# A minibinder against ABC transporter A family member 2

The starting design was an 85-residue minibinder that laid its second strand along a strand of the target, ABC transporter A family member 2 from Pentapetalae (possibly a single domain of it).

Target sequence: MFAFDILWDALSGQEHLHLFASVKGLPPASITSIAEKSLAEVRLTEAAKMRAGSYSGGMKRRLRVAIALIGDPKLVILDEPTTGMDPITRRHVWDIINNAKKGRVIVLTTHSMEEADILSDRIGIMA

Starting design: PPPGIPTFVGPYGGKPLVVSVPVDMPKEEAGDIALTTFRQLFPDHPELEDEMRKEIEKIVDSPDDPDDVVRIFEILMSYIRRAQQ

The two are predicted to dock like this:
């Protein structure tokens, strides 16, 4: 299952990850630790219990990256995954995405040619 | 085709589209993944699913091309965009 820009404003980041981990059939005993690790990877640990309706645009994008990756899916679709992030967090998220390429299909859109270049070995450009 | 290197195929809606695939994914498997994904995301669009399947089958049934797998996922993204309208 993929998140296409829809987050539930009333749920916290932690609650989102518990929900999607459950839907993807992850073992119930592991869900809390997996959700915590996923939030830490996108630098949302301190905001984990904050409702997503209060997240900045950059925080919402980080949460969507965490949702997209949880459960080791075969296909990951990311729309503008690092827009609005600070430079340090953006580099960390790029590293996570590059590592996630192993054994799966990653499809993403971006307005950043730097992001496209870093996350791709080849960039296709309209003729 | 570069061995072991993900391929990127042109812009999606005027933005760069990055497609990264496992190095040895068969195009039949890529087609199955794309169709399953579309069906799960848009179960109420059987006409678009059928149209997409036919486009994917043209690639699967043609002689192998290094860009076949990337083209399959480009087709998927095109149909996702159409289904969201």
């Amino acid at each position: 299952m993929f998140a296409f820009d829809i987050l539930w404003d009333a749920l916290s980041g932690q609650e989102h990850l518990h929900l999607f981990a459950s839907v993807k059939g992850l073992p119930p005993a592991s869900i809390t630790s997996i959700a915590e690790k996923s939030l830490a990877e996108v630098r949302l640990t301190e905001a984990a219990k904050m409702r997503a309706g209060s997240y900045s645009g950059g925080m919402k994008r980080r949460l969507r990256v965490a949702i997209a990756l949880i459960g080791d899916p075969k296909l990951v679709i990311l729309d503008e995954p690092t827009t609005g992030m600070d430079p340090i967090t953006r580099r960390h998220v790029w590293d996570i995405i590059n590592n996630a390429k192993k054994g799966r299909v990653i499809v993403l859109t971006t307005h950043s040619m730097e992001e496209a270049d870093i996350l791709s070995d080849r960039i296709g450009i309209m003729a | 085709p570069p061995p072991g290197i993900p391929t990127f195929v042109g812009p999606y809606g005027g933005k760069p589209l990055v497609v990264s695939v496992p190095v040895d994914m068969p195009k039949e498997e890529a087609g199955d993944i794309a169709l399953t994904t579309f069906r799960q995301l848009f179960p109420d669009h059987p006409e678009l699913e059928d149209e997409m399947r036919k486009e994917i089958e043209k690639i699967v049934d043609s002689p192998d091309d290094p860009d076949d797998v990337v083209r399959i996922f480009e087709i998927l993204m095109s149909y996702i965009r159409r289904a969201q309208q």

Binder P16, V18 and S20 made backbone hydrogen bonds with target T110, L108 and I106. At one end of this pairing, binder K15 formed salt bridges with target D79 and E80; at the other, binder P22 lay against target G103, R104 and V105. The binder's first and third helices covered nonpolar target residues, including F4, L75 and I77.

All structures here were computed, and every effect on binding reflects a prediction model's assessment of the interface, not a measurement.

## The paired strand and neighboring helix

V18→T + I33→K ranked far lower than the starting design and gave no reliable pose. V18 had packed against target L108, A116 and S120, and I33 against target L75. Both changes put polar groups into largely nonpolar contacts, a plausible cost, though their shares could not be separated.

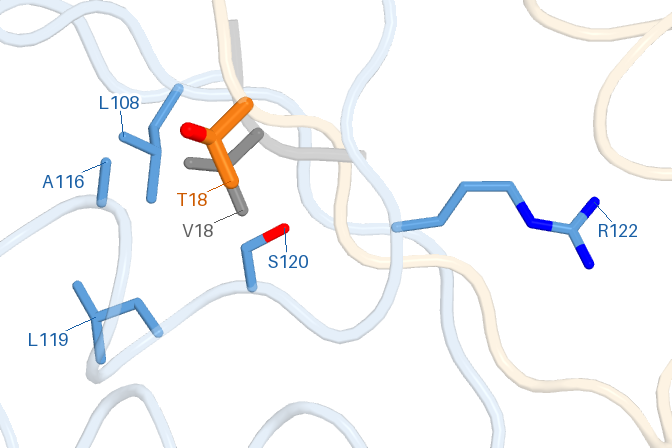
V18→T near target L108, A116, L119 and S120, with the old side chain gray, the new one orange and target residues blue. Only one of the repeated predictions is pictured each time, with dashes for its possible hydrogen bonds; a bond that most other predictions lack is treated as absent in the text.

V18→L + V21→A left predicted affinity about level. Leucine kept the backbone bond and the packing on target L108 and S120, and reached L119 in place of A116. Alanine only grazed target V105, which valine had covered, and binder P22 also lost that contact. A gain may have offset a loss, but the starting design remained the running best.

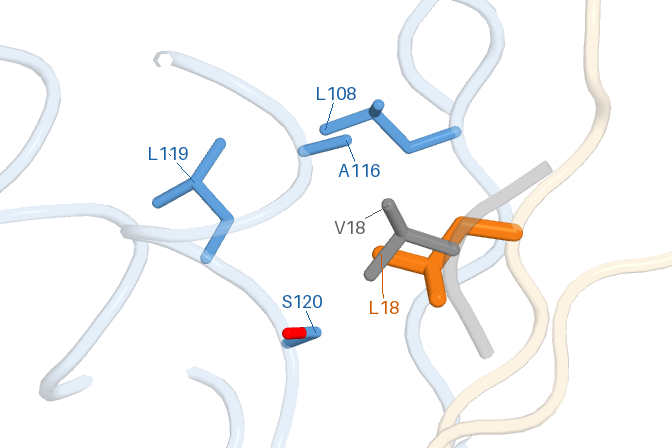
V18→L beside target L108, A116, L119 and S120.

L41→H ranked about the same. Leucine in the first helix had touched target F2 and F4, while histidine held only F2, suggesting that this patch tolerated a more polar partner.

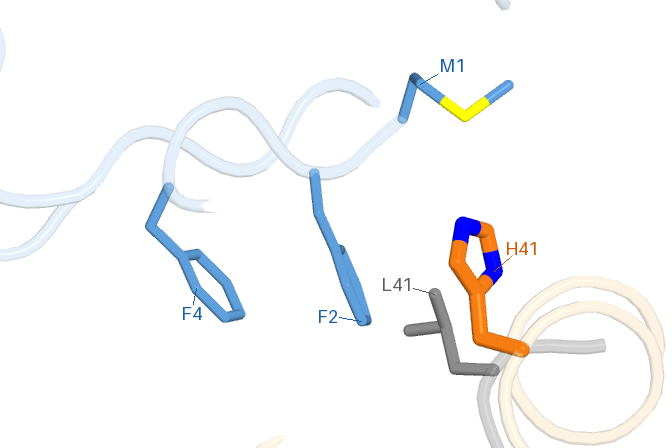
L41→H with target M1, F2 and F4.

With P22→Y, predicted affinity decreased sharply, and the model could not place the binder with confidence. Proline had sat against the target's G103–V105 stretch. A bulky aromatic ring may not have fitted there, or the strand's end may have needed proline's rigidity.

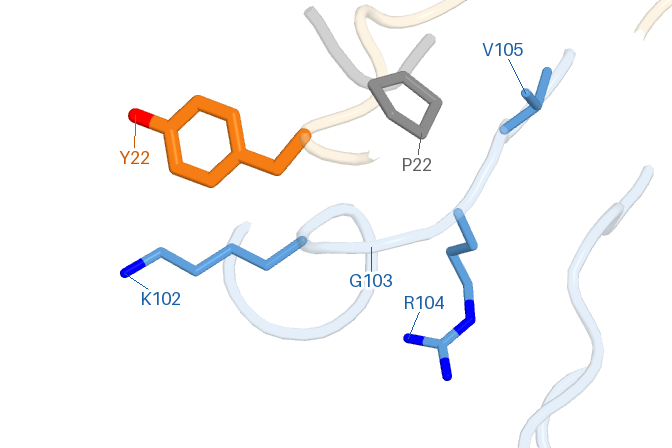
P22→Y next to target K102, G103, R104 and V105.

V19→I ranked higher and became the running best. Both residues packed on target V107, but the pose shifted and binder P6 came against target S120. Isoleucine keeps valine's strand-favoring branched shape and adds a carbon, so it probably filled this nonpolar site better.

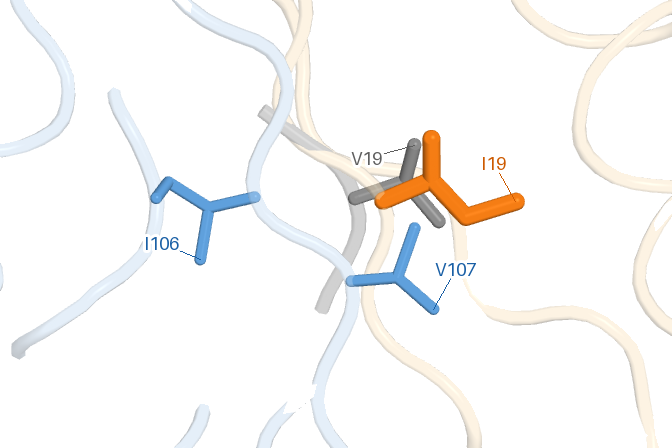
V19→I alongside target I106 and V107.

## The N-terminal loop and third helix

P3→E made no real difference to the ranking. Neither residue held a steady contact with the target. The pose moved, gaining a salt bridge between binder D67 and target R122 but losing the contact of binder P6 with target S120.

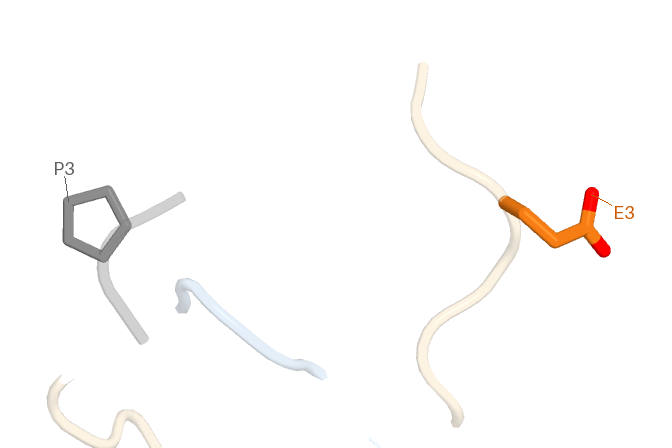
P3→E, with the old binder laid onto the new pose and no target residue near enough to draw.

L76→F also ranked level with the running best. Leucine in the third helix had only brushed target L75, whereas phenylalanine packed on both L75 and I77. The added contact brought no predicted benefit, and the change was not kept.

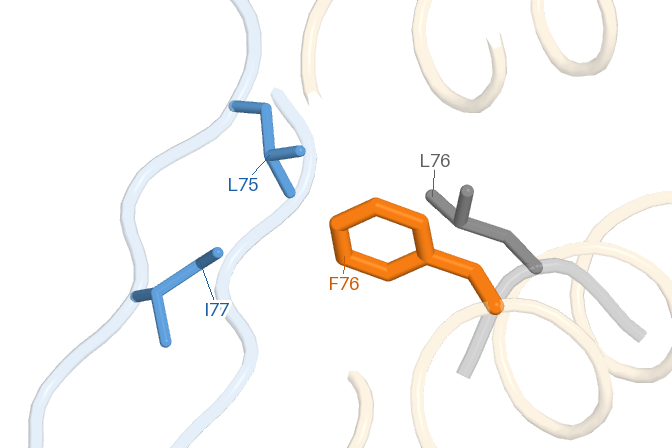
L76→F facing target L75 and I77.

## Along the strand pairing

L17→S + M25→V ranked far worse, with no dependable pose. L17 had packed on target V107, and M25, in the loop after the strand, on target V105. Shortening both side chains may have uncovered these valines, although either change alone could have been responsible.

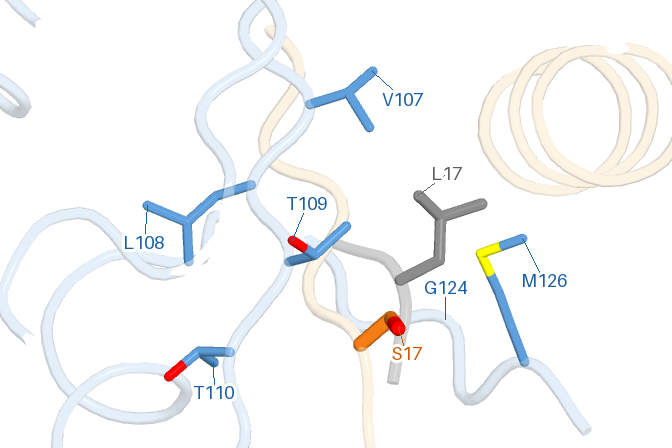
L17→S among target V107, L108, T109 and T110.

Predicted affinity increased greatly with P16→I + Q40→T, which became the running best. Isoleucine kept proline's backbone bond to target T110, but packed on M113 and A116 in a target helix instead of on T110. In the binder's first helix, threonine packed on target I77, where glutamine had made no steady contact.

The pose shifted too. Binder I5, T7 and I33 gained contacts with target K101, S120 and V105, respectively, while binder P6, K15 and V18 lost packing on target S120, T109 and L108. Both new residues plausibly offered compact, branched surfaces to nonpolar patches, but neither was tested alone.

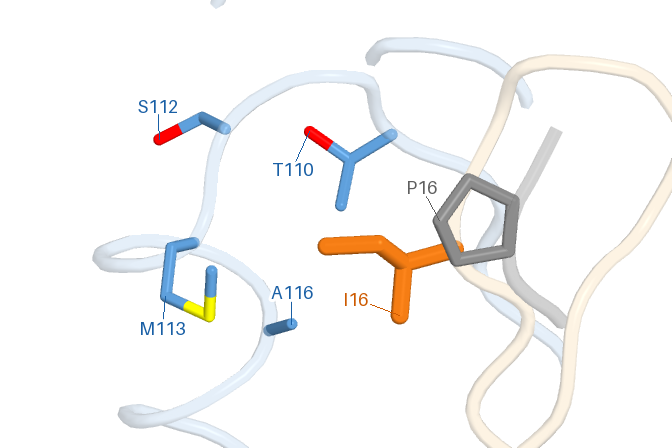
P16→I near target T110, S112, M113 and A116.

K15→N + L17→K ranked far below the new running best. K15 had formed a salt bridge with target D79 and packed on E80, T110 and H111; asparagine made only a backbone bond with T110. L17, by then resting on target T109, gave way to a lysine that scarcely touched target L108. Other contacts were traded as the pose moved. Losing the charge pair and replacing a nonpolar strand residue could both have hurt.

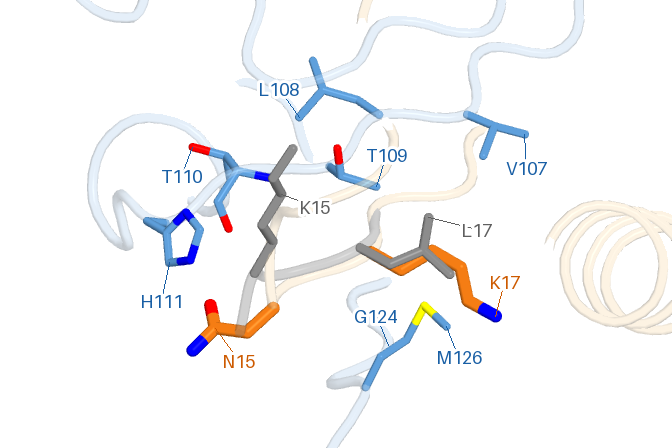
K15→N + L17→K with target V107, L108, T109, T110 and H111.

## The N-terminus and the edges of the pairing

P2→F left the ranking essentially unchanged. This binder loop position had no steady target contact before or after, so the aromatic ring apparently found nothing to settle against.

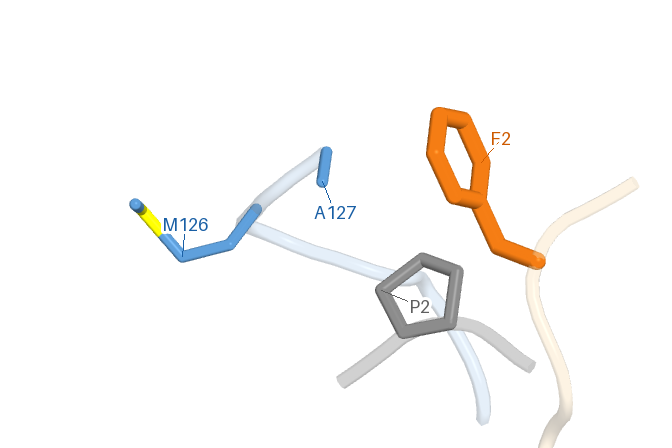
P2→F in the vicinity of target M126 and A127.

For K15→E + I19→L, predicted affinity decreased steeply and no trustworthy pose emerged. Glutamate replaced the partner of target D79 with a like charge, which would be expected to repel both D79 and E80. Leucine also altered the shape that had packed on target V107, so charge reversal was a likely cause but not an isolated one.

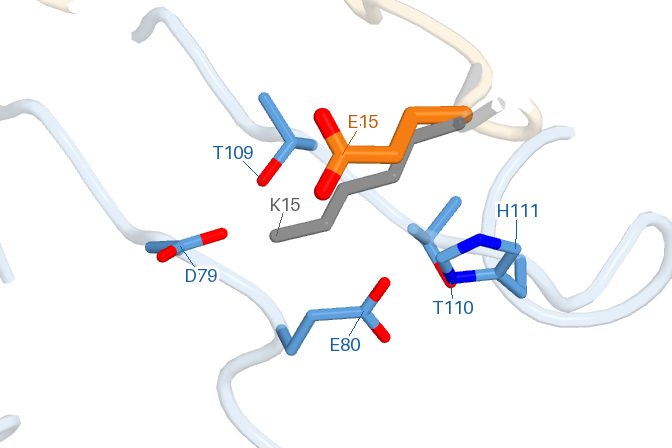
K15→E by target D79, E80, T109, T110 and H111.

Y12→V + S20→Y ranked lower. Valine in the first strand kept little of tyrosine's packing on target T109, and binder K15 lost target T110. Y20 retained serine's backbone bond to target I106 and contact with K101, adding packing on I106 and L119 and a hydrogen bond to the L119 backbone. The losses around T109 may have outweighed these additions, or the larger ring may have carried its own cost.

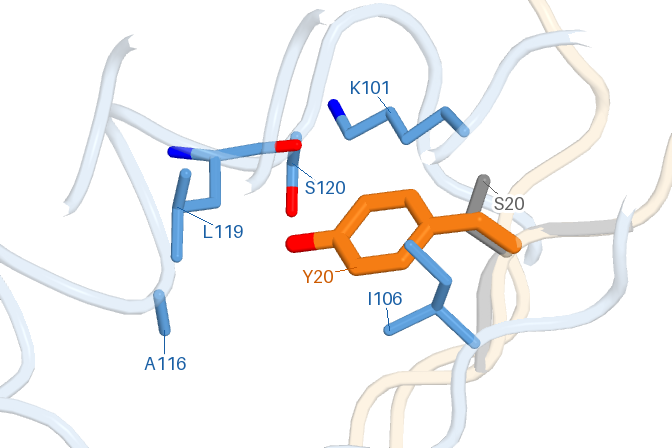
S20→Y amid target K101, I106, A116, L119 and S120.

K15→R + T37→V ranked on a par with the running best and was not carried forward. Arginine formed salt bridges with both target D79 and E80 and stayed against H111. Valine kept threonine's contact with target V107 and added L75, while binder V18 regained target L108. Either positive residue thus seemed acceptable at position 15.

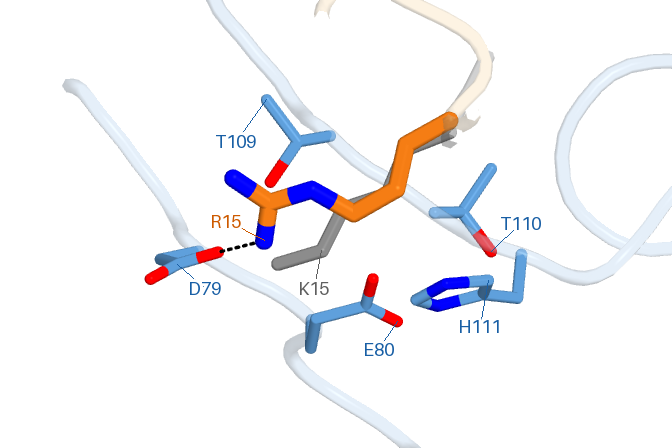
K15→R beside target D79, E80, T109, T110 and H111.

P6→A + V18→L ranked better and took over as the running best. Position 6 had no steady target contact with either residue. Leucine kept the backbone bond to target L108 and the packing on A116, and extended to S120; binder K15 and V21 gained target T109 and V105. Leucine's longer reach may have helped, with its earlier showing masked by V21→A, but removing the proline could also have mattered.

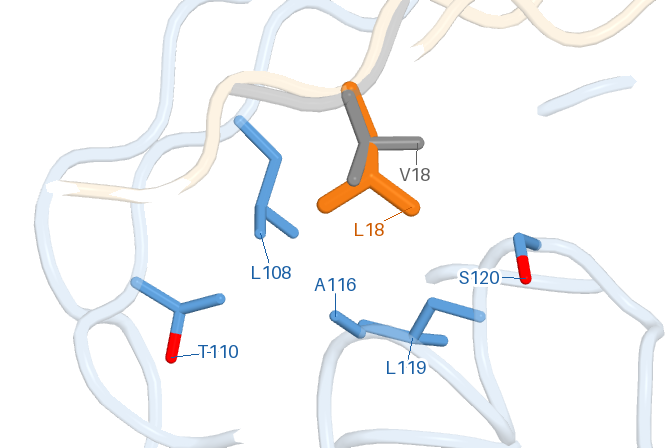
V18→L with target L108, T110, A116, L119 and S120.

## The outer loops and second helix

P3→N + D61→N left predicted affinity much as it was. These positions, in the N-terminal loop and second helix, made no steady target contacts in either form.

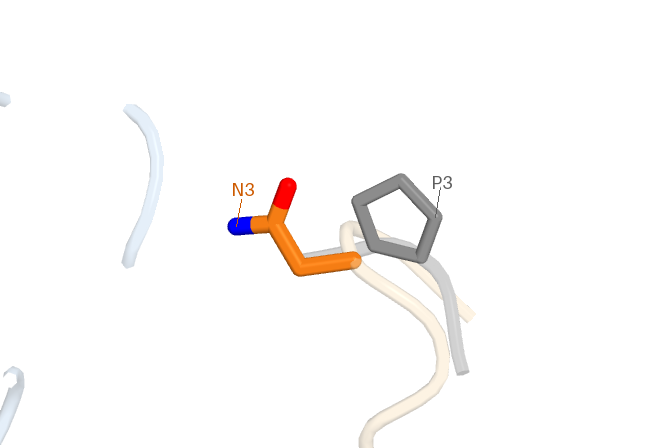
P3→N, with no target residue within drawing range.

F42→H + K54→A likewise ranked about the same. Neither the loop position nor the second-helix position engaged the target steadily before or after, and binder K15's loss of target T109 had no evident cost.

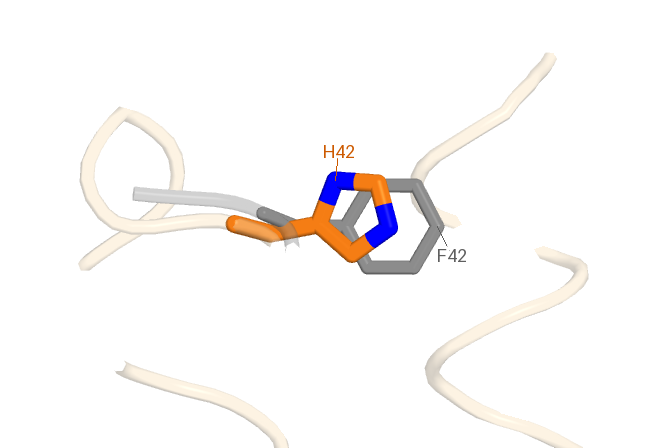
F42→H, with no target residue close enough to show.

## What this target wants from a binder

The best design overall carried P6→A + P16→I + V18→L + V19→I + Q40→T. It ranked far higher than the start, with a confidently predicted interface.

Final design: PPPGIATFVGPYGGKILLISVPVDMPKEEAGDIALTTFRTLFPDHPELEDEMRKEIEKIVDSPDDPDDVVRIFEILMSYIRRAQQ

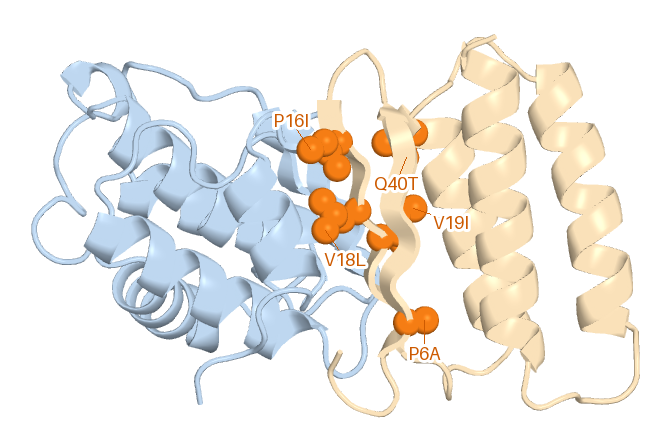
The whole final complex, with the target pale blue, the binder pale orange and side chains that differ from the start as orange spheres.

The predictions favored a strand that paired through binder positions 16, 18 and 20 with the backbone of target T110, L108 and I106, with aliphatic side chains on both faces. On one face, binder I16 and L18 met target M113, A116 and S120. On the other, binder I19 and V21 covered target V107 and V105; isoleucine at 19 was the only gain traced to a single change.

At the ends of the strand, they favored lysine or arginine at binder position 15, facing target D79 and E80, and proline over tyrosine at 22. Binder Y12 on target T109 and M25 on target V105 also appeared worth keeping. In the first helix, the favored design placed I33 on target L75 and V105, and a compact T40 on target I77.

The predictions argued against a bulky ring at binder position 22 and, on the evidence of paired changes only, against losing the positive charge at 15 or putting polar residues at 17, 18 or 33. Extra contacts from binder position 76 did not raise predicted affinity, nor did changes confined to the N-terminal tip, the loop at 42 and the second helix.